# Fitting a nanobody to a Brix domain-containing protein

This site asks a binder to cover oily side chains while also satisfying the charged and polar groups among them, which give up water when buried. The target is a Brix domain-containing protein from Candidatus Verstraetearchaeota, and the binder is a nanobody. All structures and outcomes here are computed, and none is confirmed by experiment.

Target sequence: MYVLLTTSLRPNPRIRNFCKDLVSTSLIFYYHTRGKMNILSLFSYASSIKANRVWIVYSRHGNPGMINFFNLDRNEKIGAIFIKGVTLKRELSNVYSKSTKNNSIKLFLEDEKLKGLYELIKLAISSEEIFSSENITRIEISKNKEGLAEIKFIDDKTNLLCGPKVIVKGYIKEDKVEFFN

Starting nanobody: QVQLVESGGGLVQAGGSLRLSCAASGRTFSRLAMGWFRQAPGKEREIVGAISSSGGSTYYADSVRGRVTISRDYAQNTVYLQMNSLKPEDTAVYYCAAGFIAEPSELPYRVEYQYWGQGTQVTVSS

A model of the two together, with the target as the first chain:
């Protein structure tokens, strides 16, 4: 029931910090250093730790530029997001600076035009939603002023941001490709 | 949406050559990595060769290295597989595939390819 979070080969420090911030949002994320693993070795490792999802973060010009999402139960690529930019936790104010112990995720969609992205993120985490009144990380998906999507991670108990902010310029879901603006 | 249509399959004698074509529809061709896979009866689908979205990186399976060349034409939205010195072992259905592949090291892996053609039969007689 875990998401294995890793990078492309040879990540830079900003990519590693982005992954650290993602992991700090919920216990469902398990970070593993990519090392020299090819995709098949990576999937074998993910299965050995009972992960059913894999997220691979890729760089573009030194910043997080793309995340690929894989479903290990179906041995298929779910899709990807294309990243315009991120704001790391250390770059935010009013942030929950520690790693949360939250074990539940709840997704919120604030703009119906982003339903495709919402469904992609839902699949990327799991096909199952968990009802919990405690230990919840909210993932809020909204449009920003420039018409791009923004993904935020919020600790429900404190109502503070608990992960990076991610500006998404496009996504792939199954046979659909969409770029905003 | 991406649709892929293969052509150029057929019957050829061992030692002969064949050129497969894959026409892609849609406006995303220049962002897509393109691959050729094949599947013989009772076998798993396997990579033959692949080319990055930019055309700057290629991959070829060891079983065909030196005998095949993959290329792409951005004006016609088409990818080609030139196969030379064909052997009976090359008999298979050949599939065109496409995906948004971030790095050349990922070109060989089937899981990266999200769009698939219907396939074209290649039969190599001895």
């Amino acid at each position: 029931m875990y998401v294995l979070l890793t990078t492309s080969l040879r990540p830079n420090p900003r990519i590693r910090n982005f992954c650290k911030d993602l992991v700090s949002t919920s216990l469902i994320f398990y970070y593993h250093t990519r090392g020299k693993m090819n995709i098949l070795s990576l999937f074998s490792y993910a299965s050995s730790i009972k992960a059913n999802r894999v997220w691979i973060v890729y760089s573009r010009h030194g910043n997080p530029g793309m995340i690929n999402f894989f479903n290990l139960d179906r041995n298929e690529k779910i899709g990807a997001i294309f990243i315009k930019g991120v704001t790391l936790k250390r770059e935010l104010s009013n942030v929950y600076s520690k790693s949360t112990k939250n074990n539940s995720i709840k997704l919120f969609l604030e703009d119906e035009k982003l339903k495709g992205l919402y469904e992609l993120i839902k699949l990327a985490i799991s096909s199952e939603e968990i009802f919990s009144s405690e230990n919840i990380t909210r993932i809020e998906i909204s449009k920003n002023k420039e018409g791009l999507a923004e993904i935020k991670f919020i600790d429900d108990k404190t109502n503070l941001l608990c992960g990076p902010k991610v500006i998404v310029k496009g996504y792939i879901k199954e046979d659909k490709v969409e770029f905003f603006n | 949406q991406v649709q892929l249509v293969e052509s150029g399959g057929g019957l050829v004698q061992a030692g002969g050559s064949l050129r497969l074509s894959c026409a892609a529809s849609g406006r995303t061709f220049s962002r897509l990595a393109m691959g050729w896979f094949r599947q013989a009866p009772g076998k798993e689908r396997e990579i033959v060769g692949a080319i990055s979205s930019s055309g700057g990186s290629t991959y070829y399976a060891d079983s065909v290295r030196g005998r095949v060349t993959i290329s792409r034409d951005y004006a016609q939205n088409t990818v080609y597989l030139q196969m030379n010195s064909l052997k009976p072992e090359d008999t298979a259905v050949y599939y065109c595939a496409a995906g948004f592949i971030a790095e050349p090291s990922e070109l060989p892996y089937r899981v990266e390819y999200q769009y698939w053609g219907q396939g074209t039969q290649v039969t190599v007689s001895s």

Numbering is sequential along each chain and follows no antibody scheme. At the start, the binder makes contact mostly through its third binding loop, CDR3. Every mutation is in the binder, and each variant is made from, and compared with, the best design so far.

## 1. Tyr109 to Met

Is Tyr109 to Met, in CDR3, predicted to weaken the interaction with the target?

Result: Yes, the modelled interaction weakens, and the starting design stays.

Tyr109 hydrogen-bonds to target Asn38 and rests against target Asn38, Ile39 and Leu40. Methionine keeps the hydrophobic partners but loses Asn38, which suggests that this patch suits a ring with a polar tip. Elsewhere, binder Glu106 gains a salt bridge to target Arg34, while binder Glu112 leaves target Phe70.

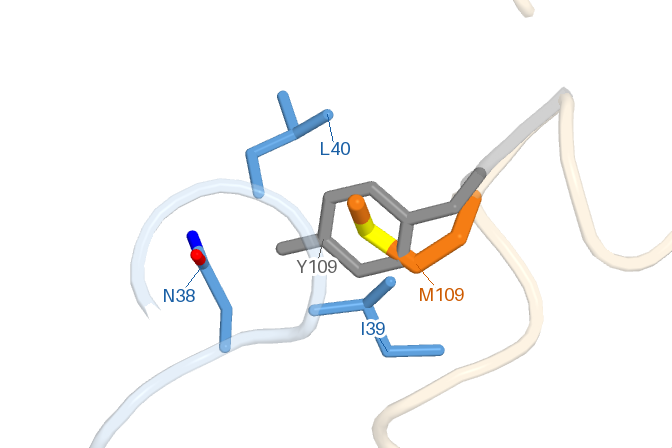
Tyr109 to Met, with the old side chain gray, the new one orange, and target Asn38, Ile39 and Leu40 blue. Dashes in these pictures mark polar contacts in a single prediction; the description keeps to bonds found in a majority of the models.

## 2. Ser105 to Ala, Gln114 to Asp

In the computational model, do Ser105 to Ala and Gln114 to Asp, both in CDR3, tighten or loosen the complex?

Result: They tighten the modelled complex, and both are carried forward.

Gln114 lies against target Lys77, and aspartate adds a salt bridge to that contact. Binder Glu112 gives up its own bridge to that lysine and its contact with target Phe70, and hydrogen-bonds to target Asn68. Binder Glu106 pairs with target Arg34, and binder Gln1 bonds to the backbone of target Val177. Position 105 only grazes target Leu9 either way. The charge at 114 is a plausible cause, but neither mutation is tested alone.

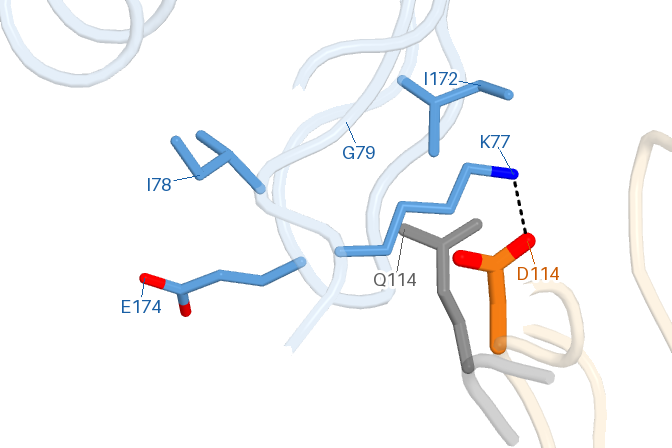
Gln114 to Asp beside target Lys77, Ile172 and Glu174.

## 3. Arg31 to Tyr, Glu106 to Gln

Up, down or flat: where does predicted binding go with Arg31 to Tyr in CDR1 and Glu106 to Gln in CDR3?

Result: Down, by a wide margin. Neither is kept.

Arg31 lies on target Phe179. Glu106 forms a salt bridge with target Arg34, touches target Ile39 and hydrogen-bonds to target Tyr58. Neutral glutamine cannot make the bridge, which may matter, but the variant has no reliable placement from which to read new contacts.

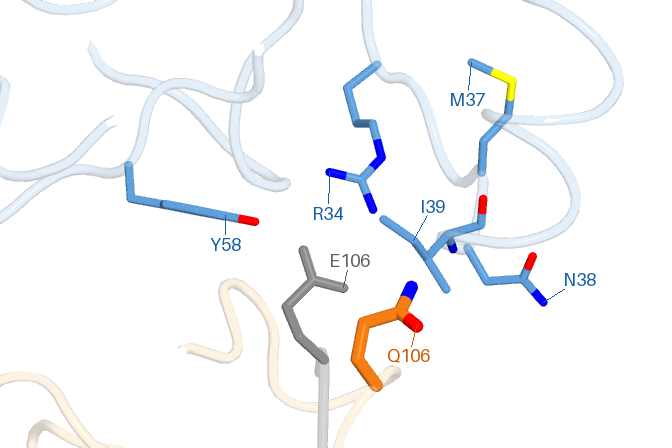
Glu106 to Gln near target Arg34, Ile39 and Tyr58.

## 4. Thr28 to Ile, Ser30 to Asp, Val111 to Ile

Are Thr28 to Ile and Ser30 to Asp in CDR1, with Val111 to Ile in CDR3, expected to enhance or reduce affinity?

Result: They are expected to enhance it, and all three are kept.

Like valine, Ile111 sits against target Phe43, Phe70 and Glu76, and its extra carbon may fill this largely aromatic pocket better. Before and after, position 28 only brushes target Val177 and position 30 has no lasting contact. The partners are unchanged, so the contacts do not reveal which mutation helps.

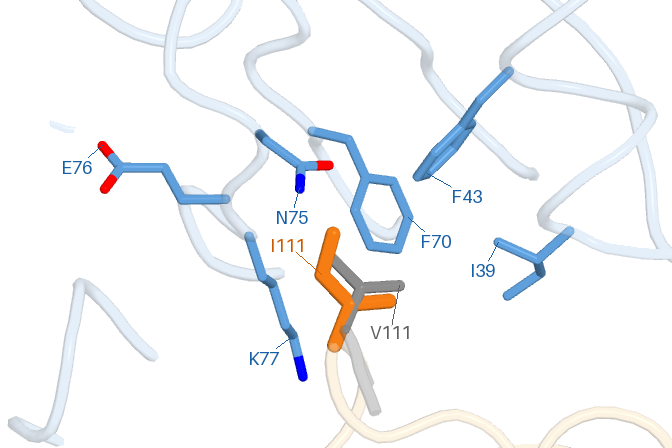
Val111 to Ile among target Phe43, Phe70 and Glu76.

## 5. Tyr109 to Lys, Glu112 to Tyr

Could you say whether Tyr109 to Lys with Glu112 to Tyr, both in CDR3, is favourable for predicted binding?

Result: No, the pair is predicted to be unfavourable and is dropped.

Lys109 holds none of tyrosine's contacts with target Asn38, Ile39 and Leu40. Tyr112 reaches target Phe70 but loses target Ile39 and the hydrogen bond to target Asn68. Binder Glu103 gains contacts with target Ser8 and Leu9, yet binder Glu106 loses target Arg34 and Ile39. The cost may therefore be spread along the loop.

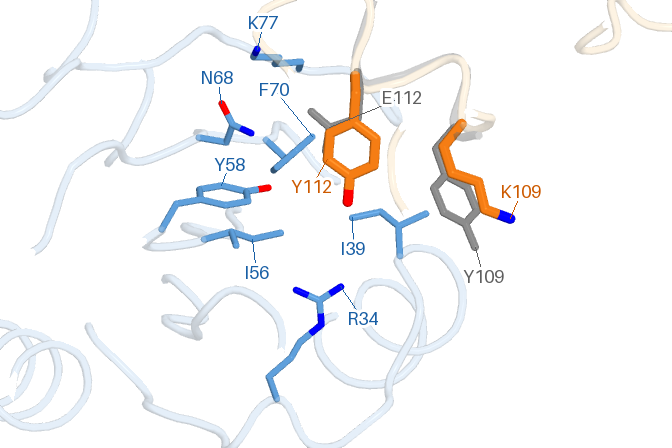
Glu112 to Tyr and Tyr109 to Lys, with target Ile39, Asn68 and Phe70.

## 6. Ser52 to Asp

After Ser52 to Asp, in CDR2, is the binder predicted to attach better than before?

Result: Yes, it attaches better in the model, and Asp52 is carried forward.

Neither serine nor aspartate touches the target steadily. The gain belongs to this mutation, but the contacts do not explain it.

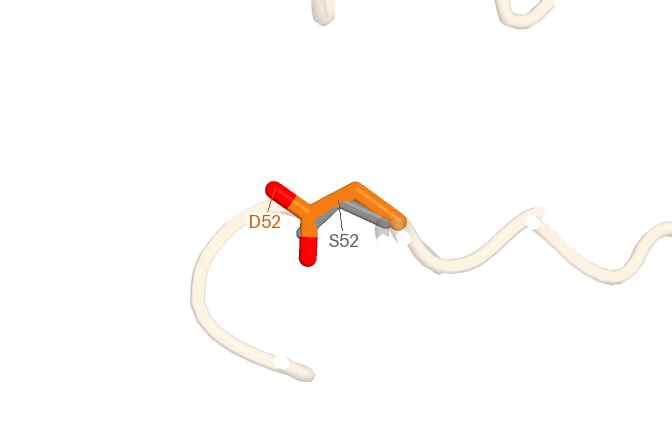
Ser52 to Asp, with no target residue close enough to draw.

## 7. Tyr115 to Arg

Does Tyr115 to Arg, in CDR3, weaken the computed interaction?

Result: Yes, the computed interaction is much weaker, so tyrosine stays.

Both residues touch target Asp175 and hydrogen-bond to its backbone, but only tyrosine also covers target Ile172. Binder Asp114 loses that isoleucine too, and its salt bridge with target Lys77 passes to binder Glu112, which lets go of target Asn68. The ring seems to offer hydrophobic cover and support for its neighbours that a positive charge cannot replace, even beside an aspartate.

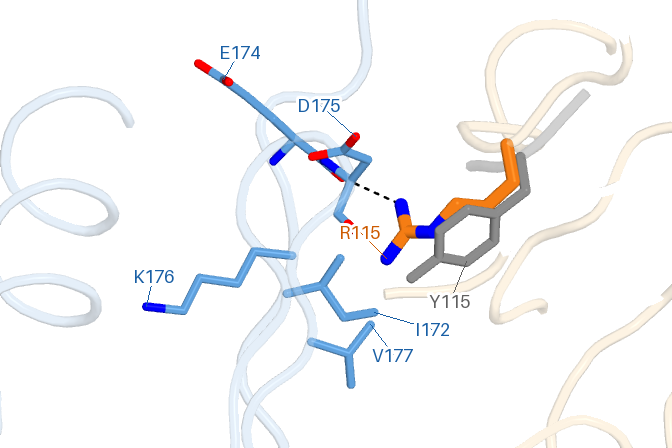
Tyr115 to Arg next to target Ile172 and Asp175.

## 8. Glu103 to Asn, Glu106 to Asp

Do the CDR3 mutations Glu103 to Asn and Glu106 to Asp tighten or loosen the modelled complex?

Result: They loosen it greatly in the model and are discarded.

Glu103 hydrogen-bonds to target Ser8 and leans on target Tyr58, while Glu106 spans target Arg34, Ile39 and Tyr58. Both replacements are a carbon shorter, and asparagine also lacks the charge. Lost reach is a reasonable guess, though the variant's position on the target is too uncertain to check it.

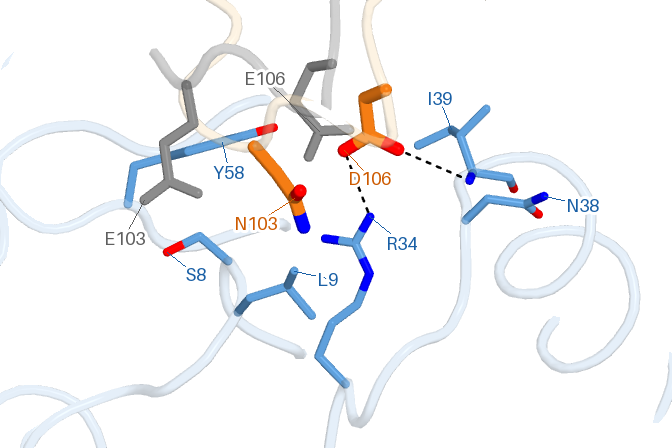
Glu106 to Asp and Glu103 to Asn, with target Ser8, Arg34 and Tyr58.

## 9. Glu112 to Asp

Up, down or flat: how does Glu112 to Asp affect predicted binding?

Result: Sharply down. Glutamate remains.

Glu112 touches target Ile39 and hydrogen-bonds to target Asn68, while its backbone bonds to target Lys77. Aspartate makes only glancing contact with these and with target Phe70. Since the charge is the same, length appears to be what this position needs from glutamate.

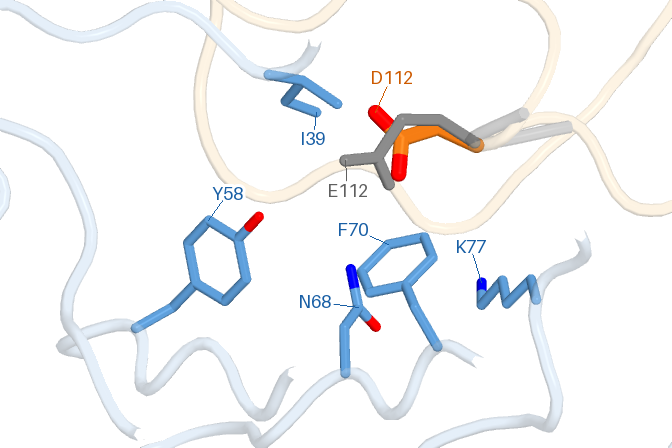
Glu112 to Asp near target Ile39, Asn68, Phe70 and Lys77.

## 10. Tyr109 to Gly, Asp114 to Arg, Tyr115 to Phe

Is the combination of Tyr109 to Gly, Asp114 to Arg and Tyr115 to Phe expected to enhance or reduce affinity?

Result: It is expected to reduce affinity strongly and is set aside.

No dependable binding arrangement emerges. Chemically, glycine removes the side chain that meets target Asn38, Ile39 and Leu40, and arginine puts a like charge on the partner of target Lys77. Phenylalanine keeps the ring of Tyr115 without its hydroxyl. Their separate effects are unknown.

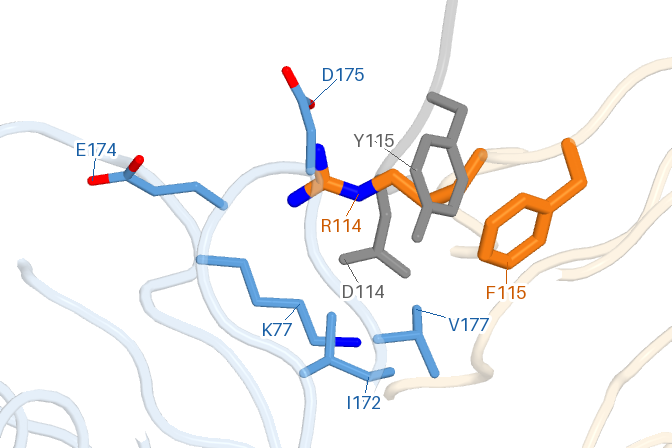
Asp114 to Arg and Tyr115 to Phe, with target Lys77, Ile172 and Asp175.

## 11. Ala105 to His, Ile111 to Met

Would Ala105 to His with Ile111 to Met be a favourable change for modelled binding?

Result: No, it is predicted to be very unfavourable, and neither mutation stays.

His105 settles against target Leu9, which alanine hardly reaches. Met111 keeps target Phe43 but exchanges target Phe70 and Glu76 for Ile39 and Leu40. Binder Glu106 loses target Ile39, and binder Tyr115 loses its bond to the backbone of target Asp175. Flexible methionine may fit the pocket less well than a branched side chain, although histidine could also disturb the loop.

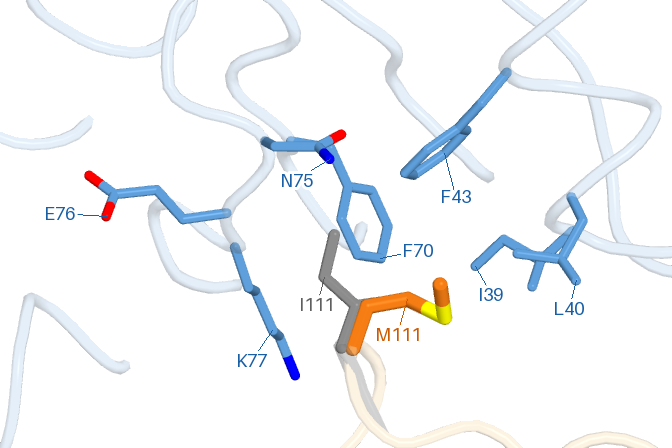
Ile111 to Met among target Ile39, Leu40, Phe43 and Phe70.

## 12. Ala102 to Val, Asp114 to Lys

After Ala102 to Val and Asp114 to Lys, both in CDR3, is the binder expected to attach better?

Result: No, it is expected to attach far less well. Both are dropped.

Ala102 lies against target Tyr58, where valine might be crowded. Lys114 would replace attraction to target Lys77 with repulsion. Both ideas are inferences, because the variant cannot be placed with confidence.

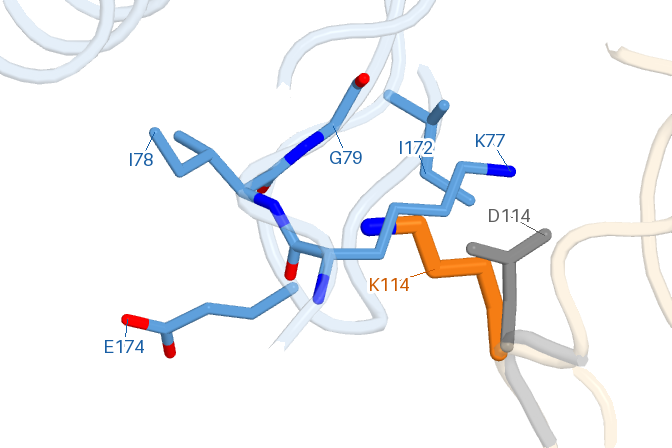
Asp114 to Lys, with the variant laid onto the earlier design's pose, near target Lys77 and Ile172.

## 13. Ile28 to Val, Phe100 to Leu

Do Ile28 to Val in CDR1 and Phe100 to Leu in CDR3 weaken the predicted interaction?

Result: Yes, the predicted weakening is large, and neither is adopted.

Phe100 covers target Phe82, Ile172 and Val177. Leucine gains a backbone hydrogen bond to target Lys77 but no longer reaches target Val177, which binder Val28 now touches. Binder Glu112 also loses target Ile39, and binder Tyr115 its bond to target Asp175. One broad ring may cover this patch better than two smaller side chains, though the mutations are not separated.

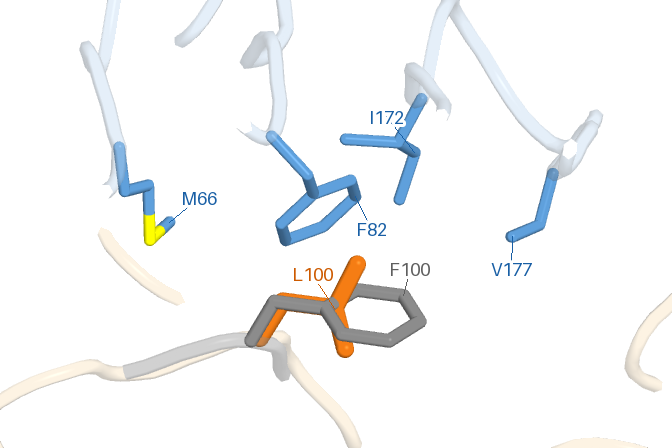
Phe100 to Leu beside target Met66, Phe82, Ile172 and Val177.

## 14. Phe100 to Met, Glu103 to Lys, Asp114 to Gly

In the model, do Phe100 to Met, Glu103 to Lys and Asp114 to Gly tighten or loosen the complex?

Result: The modelled complex is much looser, and the best design so far is unchanged.

The variant removes the ring on target Phe82, reverses the charge beside target Ser8 and Tyr58, and deletes the acid paired with target Lys77. Any of these could contribute, and the predicted geometry is too uncertain to say more.

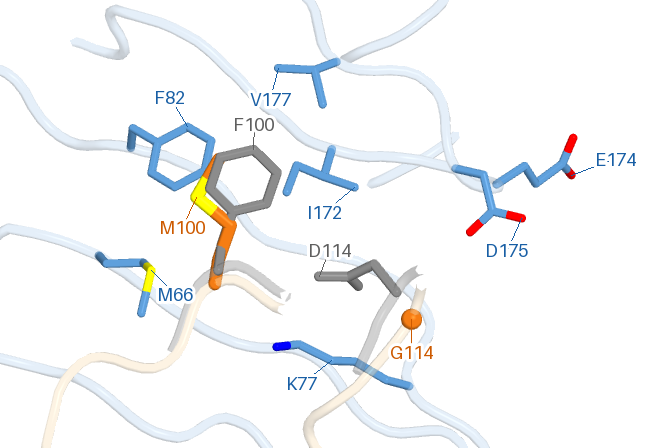
Phe100 to Met and Asp114 to Gly, with target Lys77, Phe82, Ile172 and Val177.

## 15. Tyr109 to Met

Up, down or flat: what does Tyr109 to Met do to predicted binding in the current design?

Result: Down, so tyrosine is retained.

Methionine now touches only target Ile39, losing target Asn38 and Leu40. Binder Glu103 also loses its bond to target Ser8, and binder Asp114 leaves target Ile172. The same outcome in two backgrounds strengthens the case that tyrosine's mix of packing and hydrogen bonding matters.

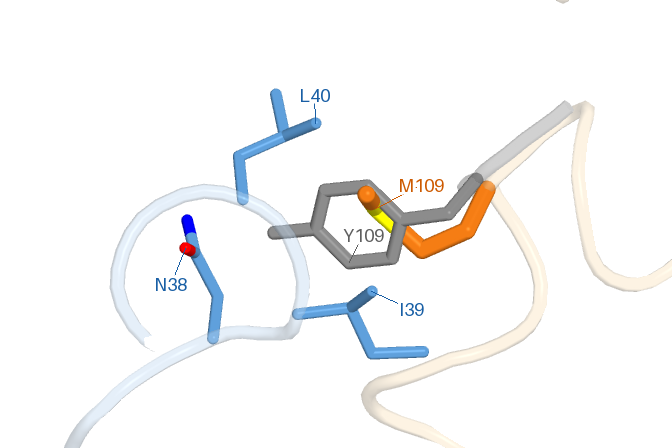
Tyr109 to Met beside target Asn38, Ile39 and Leu40.

## Which design comes out best?

Variant 6 is the best overall, with a confidently modelled interface and far better predicted binding than the start. It carries Thr28 to Ile, Ser30 to Asp, Ser52 to Asp, Ser105 to Ala, Val111 to Ile and Gln114 to Asp.

Final nanobody: QVQLVESGGGLVQAGGSLRLSCAASGRIFDRLAMGWFRQAPGKEREIVGAIDSSGGSTYYADSVRGRVTISRDYAQNTVYLQMNSLKPEDTAVYYCAAGFIAEPAELPYRIEYDYWGQGTQVTVSS

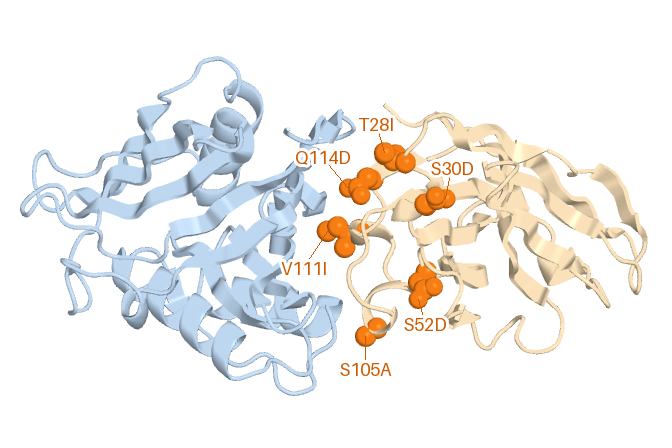
The whole final complex, with the target pale blue, the binder pale orange and side chains that differ from the start as orange spheres.

## What does this target want from a binder?

The predictions favour a CDR3 that combines hydrophobic cover with well-placed acids. Cover comes from Phe100 on target Phe82, Ile172 and Val177, branched Ile111 on target Phe43 and Phe70, and small Ala102 on target Tyr58. Binder Tyr109 and Tyr115 add hydrogen bonds to their packing.

Among the binder's acids, long Glu103, Glu106 and Glu112 reach target Ser8, Arg34 and Asn68 respectively, while Asp114 pairs with target Lys77. Outside CDR3, binder Arg31 rests on target Phe179, and binder Asp52 helps for reasons the contacts do not show.

The evidence is clearest at binder positions 52, 109, 112 and 115, each changed alone; the other preferences rest on combined mutations. With that caution, the predictions argue against shortening or neutralising the glutamates, replacing the aromatic rings with non-aromatic side chains, putting methionine at 111, or facing target Lys77 with a positive charge.